A binder for the CMP/dCMP-type deaminase domain-containing protein of flowering plants (Mesangiospermae) faced a chemically mixed surface, with nonpolar, polar and charged groups spread over helices and loops. Any group buried there had to give up its water, and the binder had to repay that cost with a close fit or a suitable polar partner. All structures and effects on binding described here came from computation, and none was measured.

The target sequence was: MEEAKVVESKDGTISVASAFAGHQEAVQDRDHKFLSKAVEEAYRGVDCGDGGPFGAVVVRNDEVVVSCHNMVLKHTDPTAHAEVTAIREACKKLGKIELSDCEIYASCEPCPMCFGAVHLSRIKVCFISHSSYNK

The starting design, a lysine-rich minibinder of 67 residues in two helices, was: NKKKKKKKKRIKSYKFLIKLNLDIFKHSKKKIKKSGDKNSYVKYELRYVKTKLKRLIKRLIKVLKEN

Backbone model:
Amino acid sequence: MEEAKVVESKDGTISVASAFAGHQEAVQDRDHKFLSKAVEEAYRGVDCGDGGPFGAVVVRNDEVVVSCHNMVLKHTDPTAHAEVTAIREACKKLGKIELSDCEIYASCEPCPMCFGAVHLSRIKVCFISHSSYNK
Amino acid sequence: NKKKKKKKKRIKSYKFLIKLNLDIFKHSKKKIKKSGDKNSYVKYELRYVKTKLKRLIKRLIKVLKEN
């Protein structure tokens, strides 16, 4: 089915789980899969007190390279956003300063600083709401 | 047709992202109330999330009006 089915209850109320019965359909979508992982990481960061509610996932060849969250509080560093942390960790893990074969998925639209980091690393941004991103 | 399919995928993705970010926003507000002393910075960051949610909703409305 090309679109998610919304299931209405008998009183016209749409249950959140039923409205997201297409959650399995969204998980079949590659972009939604990795966006969900970024949001999961945001939850972890907030729950452990590391920083604000932001997560990021770097992907290469359909495999997660790193999964990171905002570390501003833990590192006492106002620039330790999820995206910057993820780019740094991905570069370390892959031994490269250029990530042009990778995509980054962020739970929230990157700020101007984080877009600068994206530009410098050449990583592809997969934030779906950004109308001008390449793929 | 192909163009309708792509628009539908965009709408689905915006709704998905809005729902997920709304849920994390609510969760974070509850955590701040419990924690006490971290609330000034995390509260500031929640304003940023709220602003981005408003922007996502605006973009969704714009896409829904396109044909």

This design could not be placed reliably on the target. It served as the first incumbent, the best design so far, against which each new variant was built and judged.

The first variant, K9→E/K19→H/K38→E, had lower predicted affinity. It replaced two lysines in the binder's first helix and one in its loop, reducing the positive charge. Neither design had a trustworthy pose, so contacts could not explain the decline.

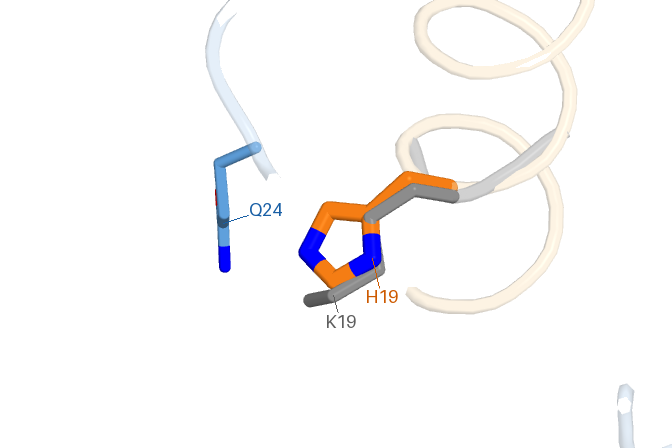
K19→H near target Q24, with the old binder laid onto the new pose; in close-ups the old side chain is gray, the new one orange and target residues blue. Dashes in these pictures mark polar contacts in a single prediction; the discussion ignores those that don't recur across predictions.

R59→N, in the second helix, left predicted affinity about the same. Exchanging a long cation for a short amide still gave no dependable placement, and the starting design remained the incumbent.

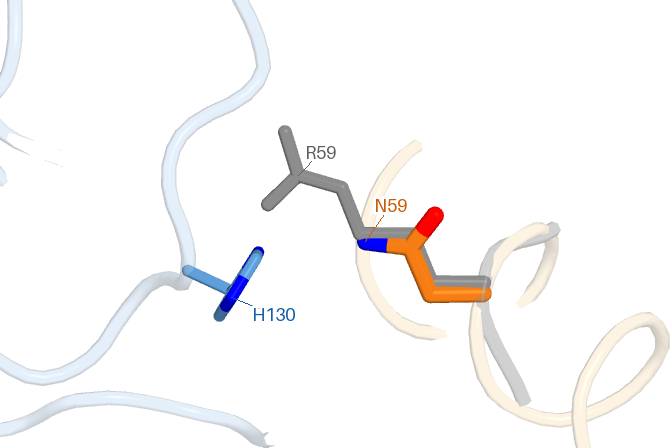
R59→N beside target H130, with the old binder laid onto the new pose.

With V42→M, also in the second helix, predicted affinity was higher, and the mutation was kept. A credible pose emerged in which the methionine lay against target V46 and G52. Methionine is longer and more flexible than valine, and it plausibly reached nonpolar surface that the short, branched side chain could not.

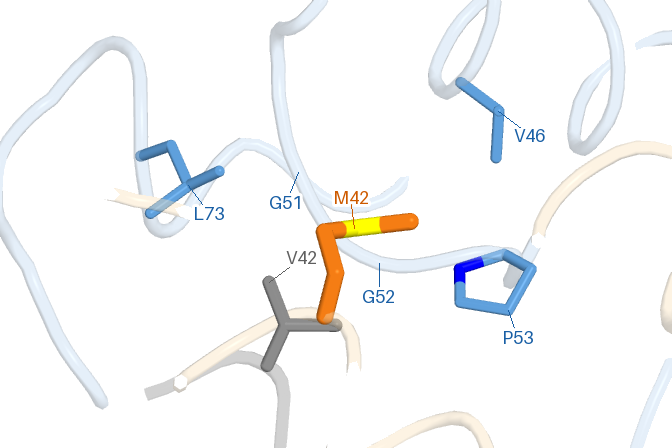
V42→M among target V46, G51, G52, P53 and L73.

Y48→D made little difference to predicted affinity and was not retained. The second-helix tyrosine had rested on target F54 and C108 and hydrogen-bonded to the backbone of E109, whereas aspartate only grazed F54. As the pose moved, binder M42 left target V46, and binder K52 traded its salt bridge with target E109 for a backbone hydrogen bond. The contacts did not explain why losing the ring cost so little.

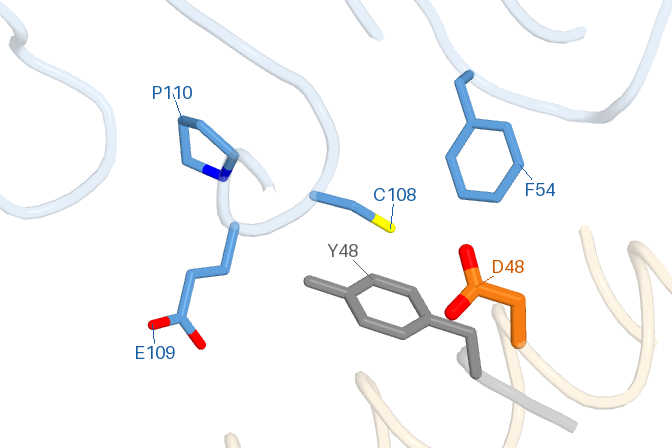
Y48→D with target F54, C108, E109 and P110.

V49→L raised predicted affinity and became part of the incumbent. Valine at this second-helix position had met target F54, while leucine covered both P53 and F54. The binder shifted, moving its M42 from target V46 to G51, parting its F16 from target L35 and breaking the hydrogen bond from its Y41 to target N70. Fuller coverage of the proline and phenylalanine rings apparently outweighed those losses.

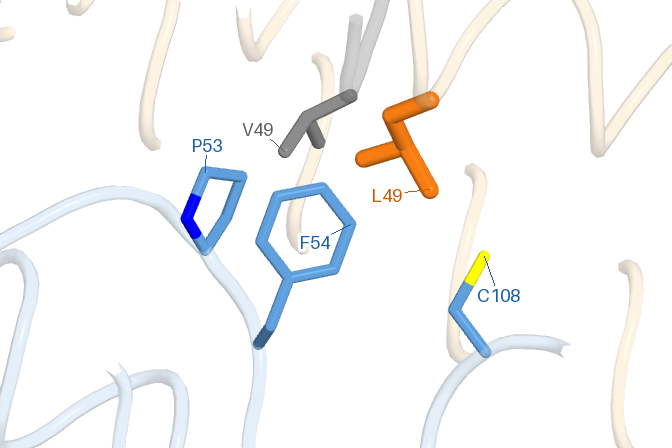
V49→L with target P53, F54 and C108.

The first-helix mutation I24→L gave higher predicted affinity and was carried forward. Both isomers nestled against target A42, Y43 and P53, and both hydrogen-bonded to Y43 through their backbone. In the adjusted pose, binder Y41 recovered its bond to target N70, while binder K31 lost a salt bridge to target D47. Moving the branch away from the backbone may have improved the fit or favored the helix.

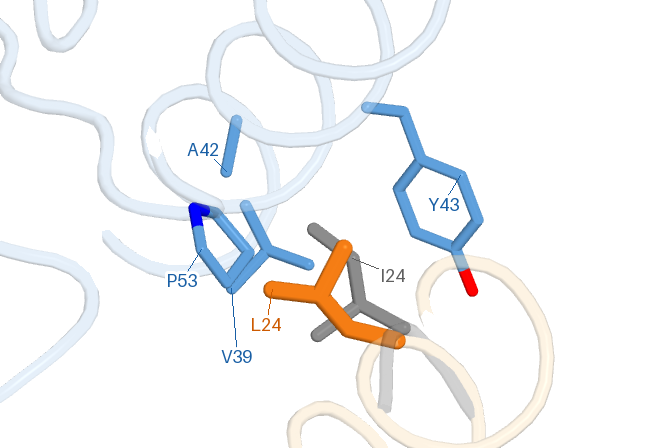
I24→L amid target V39, A42, Y43 and P53, with the old binder laid onto the new pose.

For R10→I/K50→N/L56→H, predicted affinity was lower, and the incumbent stood. Binder positions 10 and 50 had no persistent partner before or after. The new histidine in the second helix reached target F127, which leucine had not, and the shifted pose let binder K52 bond to the backbone of target E109. These added contacts did not account for the decline, and no one mutation could be blamed.

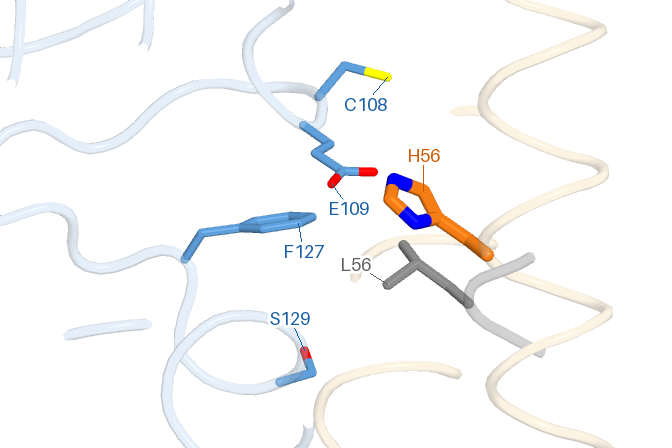
L56→H with target C108, E109, F127 and S129.

N39→D, in the binder's loop, left predicted affinity essentially unchanged and was set aside. Neither the amide nor the carboxylate engaged the target steadily, which probably explained the tolerance, although a change in pose separated binder L17 from target I128.

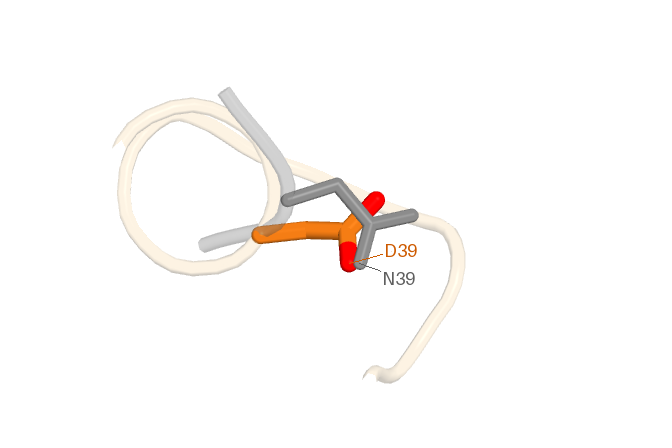
N39→D, with no target residue close enough to be drawn.

Predicted affinity also held level with K50→G, which was not adopted. This second-helix position made no lasting contact with either residue in place. Glycine usually destabilizes a helix, but no such penalty was evident here.

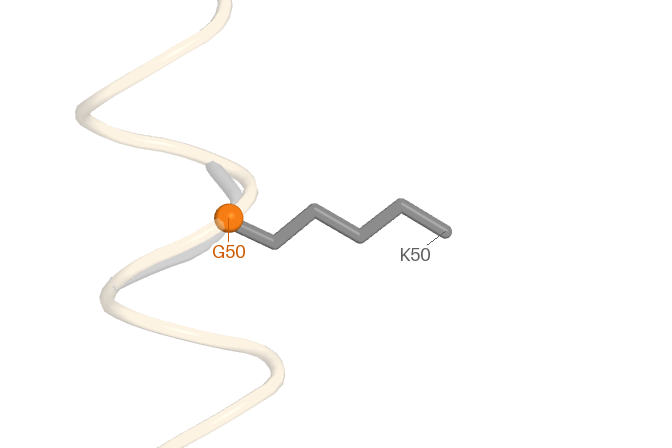
K50→G, with the old binder laid onto the new pose and no target residue near enough to be drawn.

F16→K lowered predicted affinity and was rejected. Both side chains extended from the first helix to lie against target H32, although the pose changed. A flat aromatic ring probably suited the histidine and its surroundings better than a flexible chain ending in a charge that is costly to desolvate.

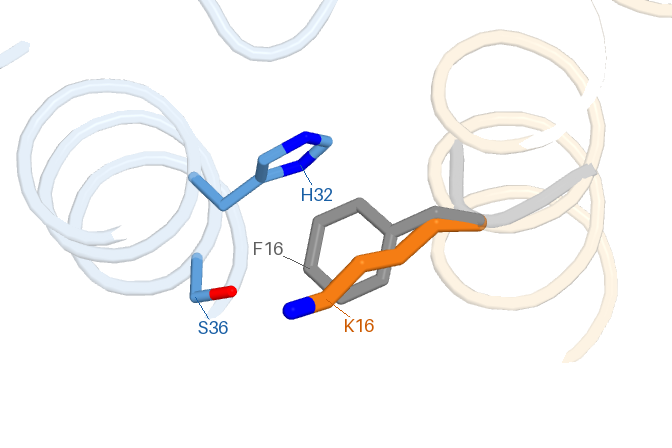
F16→K near target H32 and S36, with the old binder laid onto the new pose.

After L20→G, one helical turn along, predicted affinity was far lower. Leucine had pressed against target V39, whereas glycine merely brushed V39 and Y43. The displaced binder picked up contacts from its S13, Y14 and F16 to target H32, I128 and S36, respectively, but lost the hydrogen bond to target N70 and the K52 salt bridge to target E109. A gap in the nonpolar packing, perhaps with a loosened helix, was the likely cause, and leucine stayed.

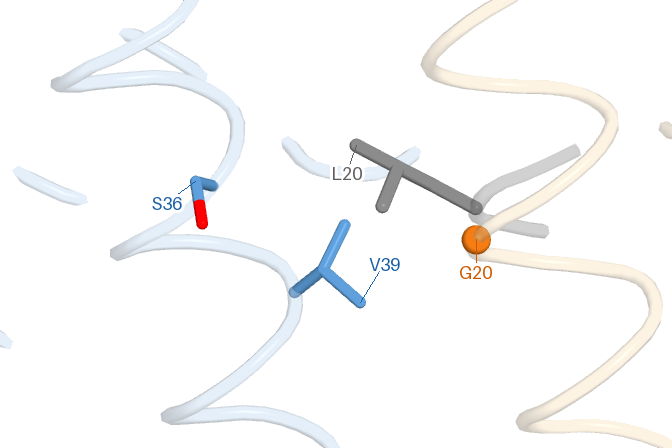
L20→G opposite target S36 and V39.

The variant Y14→S/D23→T/E45→Q fell below the incumbent in predicted affinity. In the first helix, serine gave up the tyrosine's faint contact with target I128 and S129, and position 23 lost its backbone hydrogen bond to target Y43. In the second, glutamine lay on target G52 and F54 as glutamate had. The pose moved as well: binder R10 reached target S132, binder L17 slid from target I128 to F127, and binder K31 swapped a backbone hydrogen bond for a salt bridge at target D47. The lost bond to Y43 may have mattered, but its effect was not isolated.

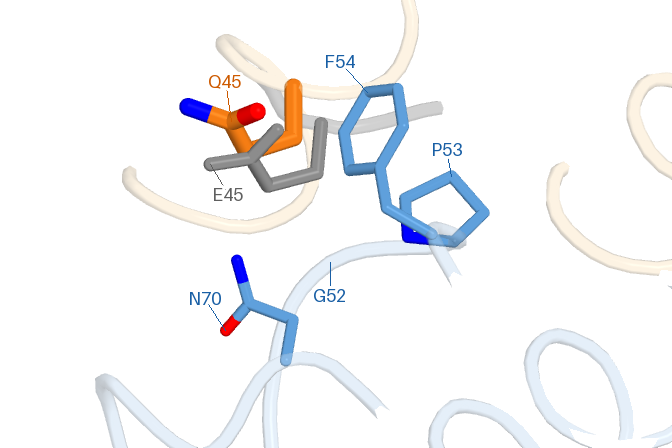
E45→Q with target G52, P53, F54 and N70.

K9→L/K12→R/K52→Y produced higher predicted affinity, and all three mutations entered the incumbent. Binder K9 had lacked a stable partner, but leucine lay along target Q24, E25 and Q28, with a backbone hydrogen bond to Q28. Binder K12 had only skimmed target H32, whereas arginine rested on it, hydrogen-bonded to Q28 and formed a salt bridge with D29, as suits the broad guanidinium group. In the second helix, tyrosine replaced the lysine's salt bridge to target E109 with packing and kept contact with C108.

In the new pose, binder K5, S28 and Y48 also met target A21, P53 and C108, respectively, while binder K31 lost its bond to the backbone of target D47. The longer interface along the first helix was a plausible source of the gain, though the credit belonged to the set.

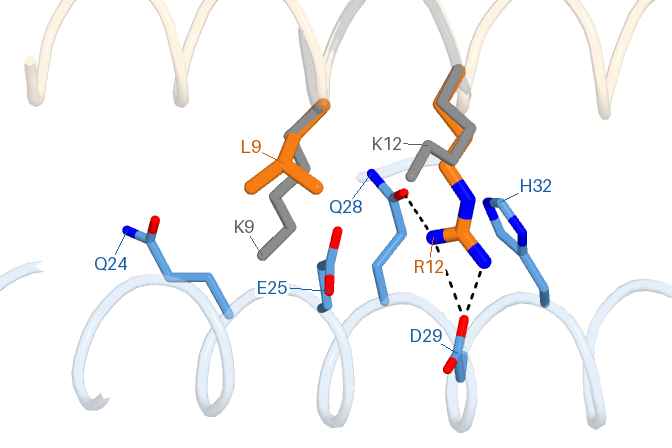
K12→R and K9→L with target Q24, E25, Q28, D29 and H32, with the old binder laid onto the new pose.

L17→V/L20→V/L49→W gave much lower predicted affinity and was discarded. The first-helix valines kept the leucines' partners, target I128 and V39. Tryptophan covered target P53 and F54 and extended to C108, but binder Y48 lost target C108 and binder E45 lost target G52. The indole may have crowded its neighbors, or the shorter valines may have fitted less snugly; the variant could not distinguish these causes.

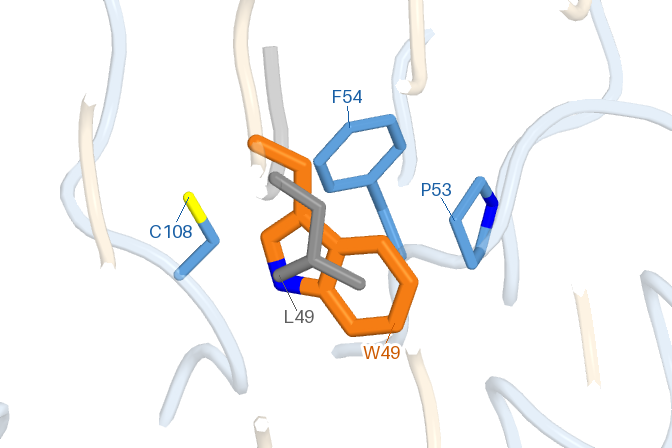
L49→W with target P53, F54 and C108.

With L17→F/N21→P/E45→L, predicted affinity dropped steeply, and the incumbent was retained. Binder L17 had touched target I128, binder N21 had hydrogen-bonded to the backbone of target S107, and binder E45 had lain on target G52 and F54. Afterward, no reliable pose remained. Proline in the middle of the first helix was a natural suspect, since it lacks the backbone NH that a helix needs, but the other mutations could have contributed.

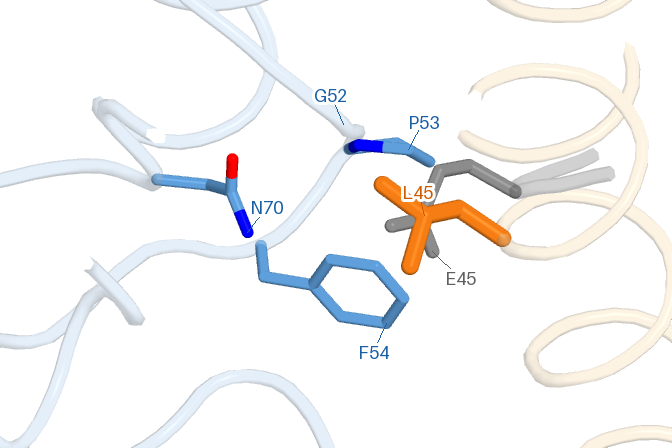
E45→L with target G52, P53, F54 and N70.

Predicted affinity was higher for S13→H/K34→E/Y41→Q, which became the incumbent. In the first helix, serine had touched target I128, whereas histidine hydrogen-bonded to target H32 and leaned on F127. Binder position 34 stayed free of steady contact, and glutamine at 41 kept the tyrosine's partners, target V72 and L73. Binder L17 and L24 lost contact with target I128 and V39, respectively. An imidazole offers both a polar edge and a flat face, which made it an attractive explanation, although it was never tested alone.

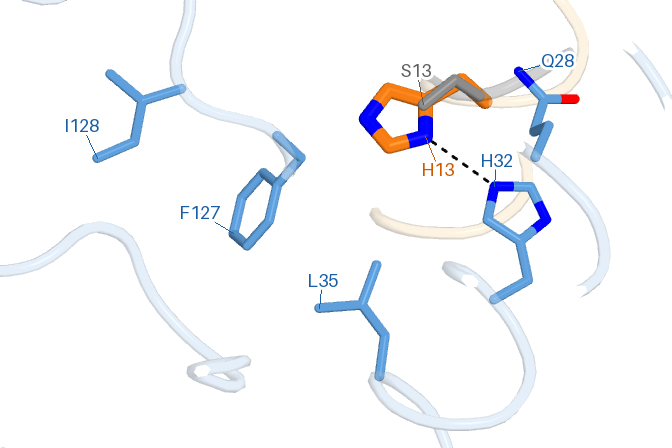
S13→H among target Q28, H32, L35, F127 and I128.

K6→E/S40→P/E45→D had no appreciable effect on predicted affinity and was not kept. Binder positions 6 and 40 remained without regular partners, and the shorter acid at 45 still met target G52 and F54. Binder R59 gained a hydrogen bond to target S129, while binder L49 lost target F54. Proline was probably tolerated because it sat at the start of the second helix, where its missing NH matters little.

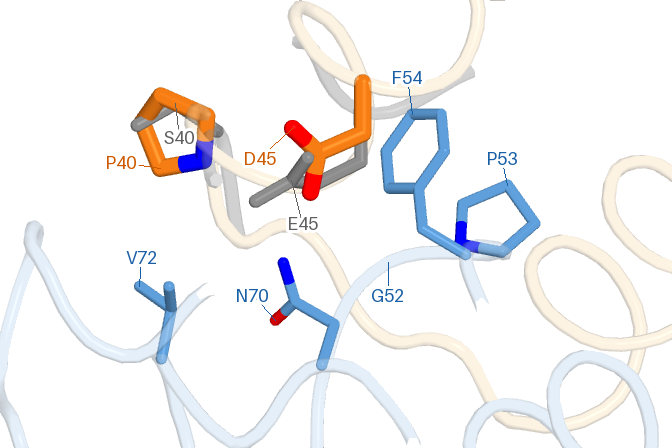
E45→D and S40→P with target G52, P53, F54, N70 and V72.

The combination L24→A/M42→F/Y48→F left predicted affinity far below the incumbent's. Alanine preserved the backbone hydrogen bond to target Y43 but lost the leucine's packing against A42, Y43 and P53. Phenylalanine at binder position 42 retained target G51, G52 and L73, while that at 48 made only glancing contact with target F54 and C108. Binder L20 newly reached target L35. Since position 48 had earlier tolerated aspartate, the space vacated at 24 seemed the likeliest cause, though this remained an inference.

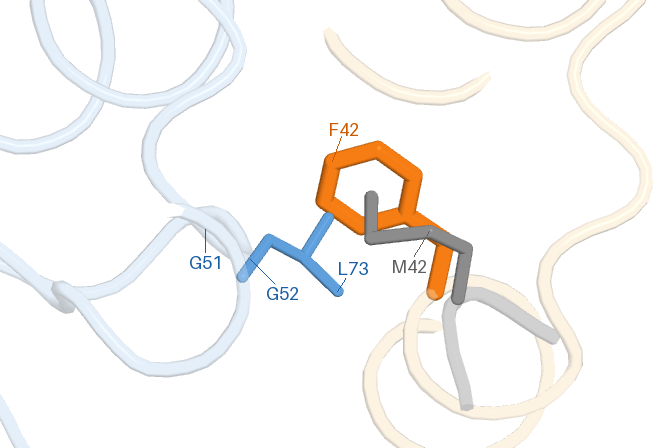
M42→F with target G51, G52 and L73.

K2→E/K5→L/L22→S, all in the first helix, roughly matched the incumbent in predicted affinity and did not replace it. Positions 2 and 22 had no consistent contact in either design. Leucine at 5 spread over target F20, A21 and Q24, where lysine had met only A21. Binder K8 gained a salt bridge to target E25, and binder R12 bonded to that residue's backbone. These additions lay at the rim, where exposure to water may have limited their value.

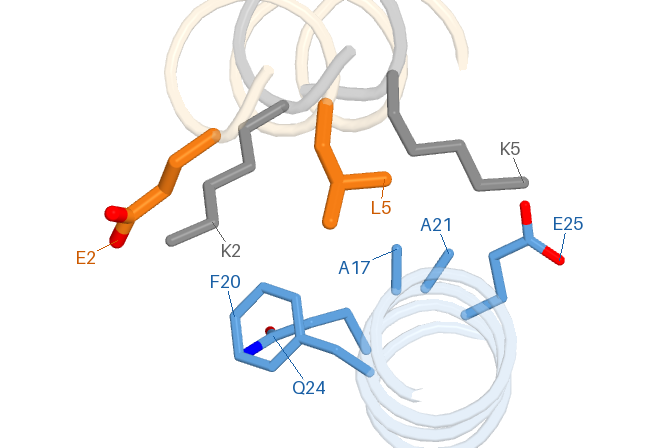
K5→L and K2→E with target A17, F20, A21, Q24 and E25.

The best design overall carried K9→L/K12→R/S13→H/I24→L/K34→E/Y41→Q/V42→M/V49→L/K52→Y. Its predicted affinity was far higher than that of the start, and its interface was modelled with confidence.

Its sequence was: NKKKKKKKLRIRHYKFLIKLNLDLFKHSKKKIKESGDKNSQMKYELRYLKTYLKRLIKRLIKVLKEN

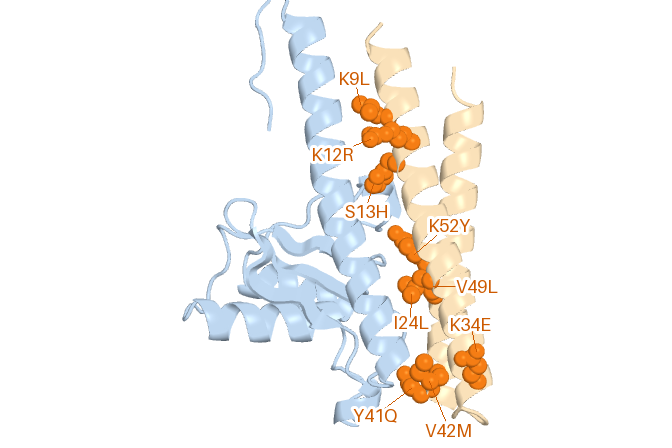
The whole final complex, with the target pale blue, the binder pale orange and the side chains that differ from the start as orange spheres.

Taken together, the predictions favored a nonpolar core with well-matched polar groups around it. Single mutations gave the clearest support to leucine at binder position 20 against target V39, leucine at 24 against target A42, Y43 and P53, and leucine at 49 over target P53 and F54. They also supported methionine at binder position 42, which finally lay on target G51, G52 and L73, and phenylalanine over lysine at 16, beside target H32 and L35.

Grouped mutations gave less direct support to binder L9, R12 and H13 along the target helix from Q24 to H32, binder Q41 on target V72 and L73, and binder Y52 on target C108 and E109. The final model also joined binder N21 to the backbone of target S107, binder H27 to target D47, and binder R55 and R59 to target E109, although the worth of these polar links was not isolated.

The predictions disfavored stripping the side chain from binder position 20 or putting lysine at 16. They also went against combinations that shortened the leucines at 20 or 24, put tryptophan at 49 or placed proline within the first helix. Changes at binder positions 39 and 50 alone, or extra contacts at the rim, offered little. What the modelled site rewarded most consistently was medium-sized nonpolar side chains, held on intact helices and fitted to the target surface from V39 to F54.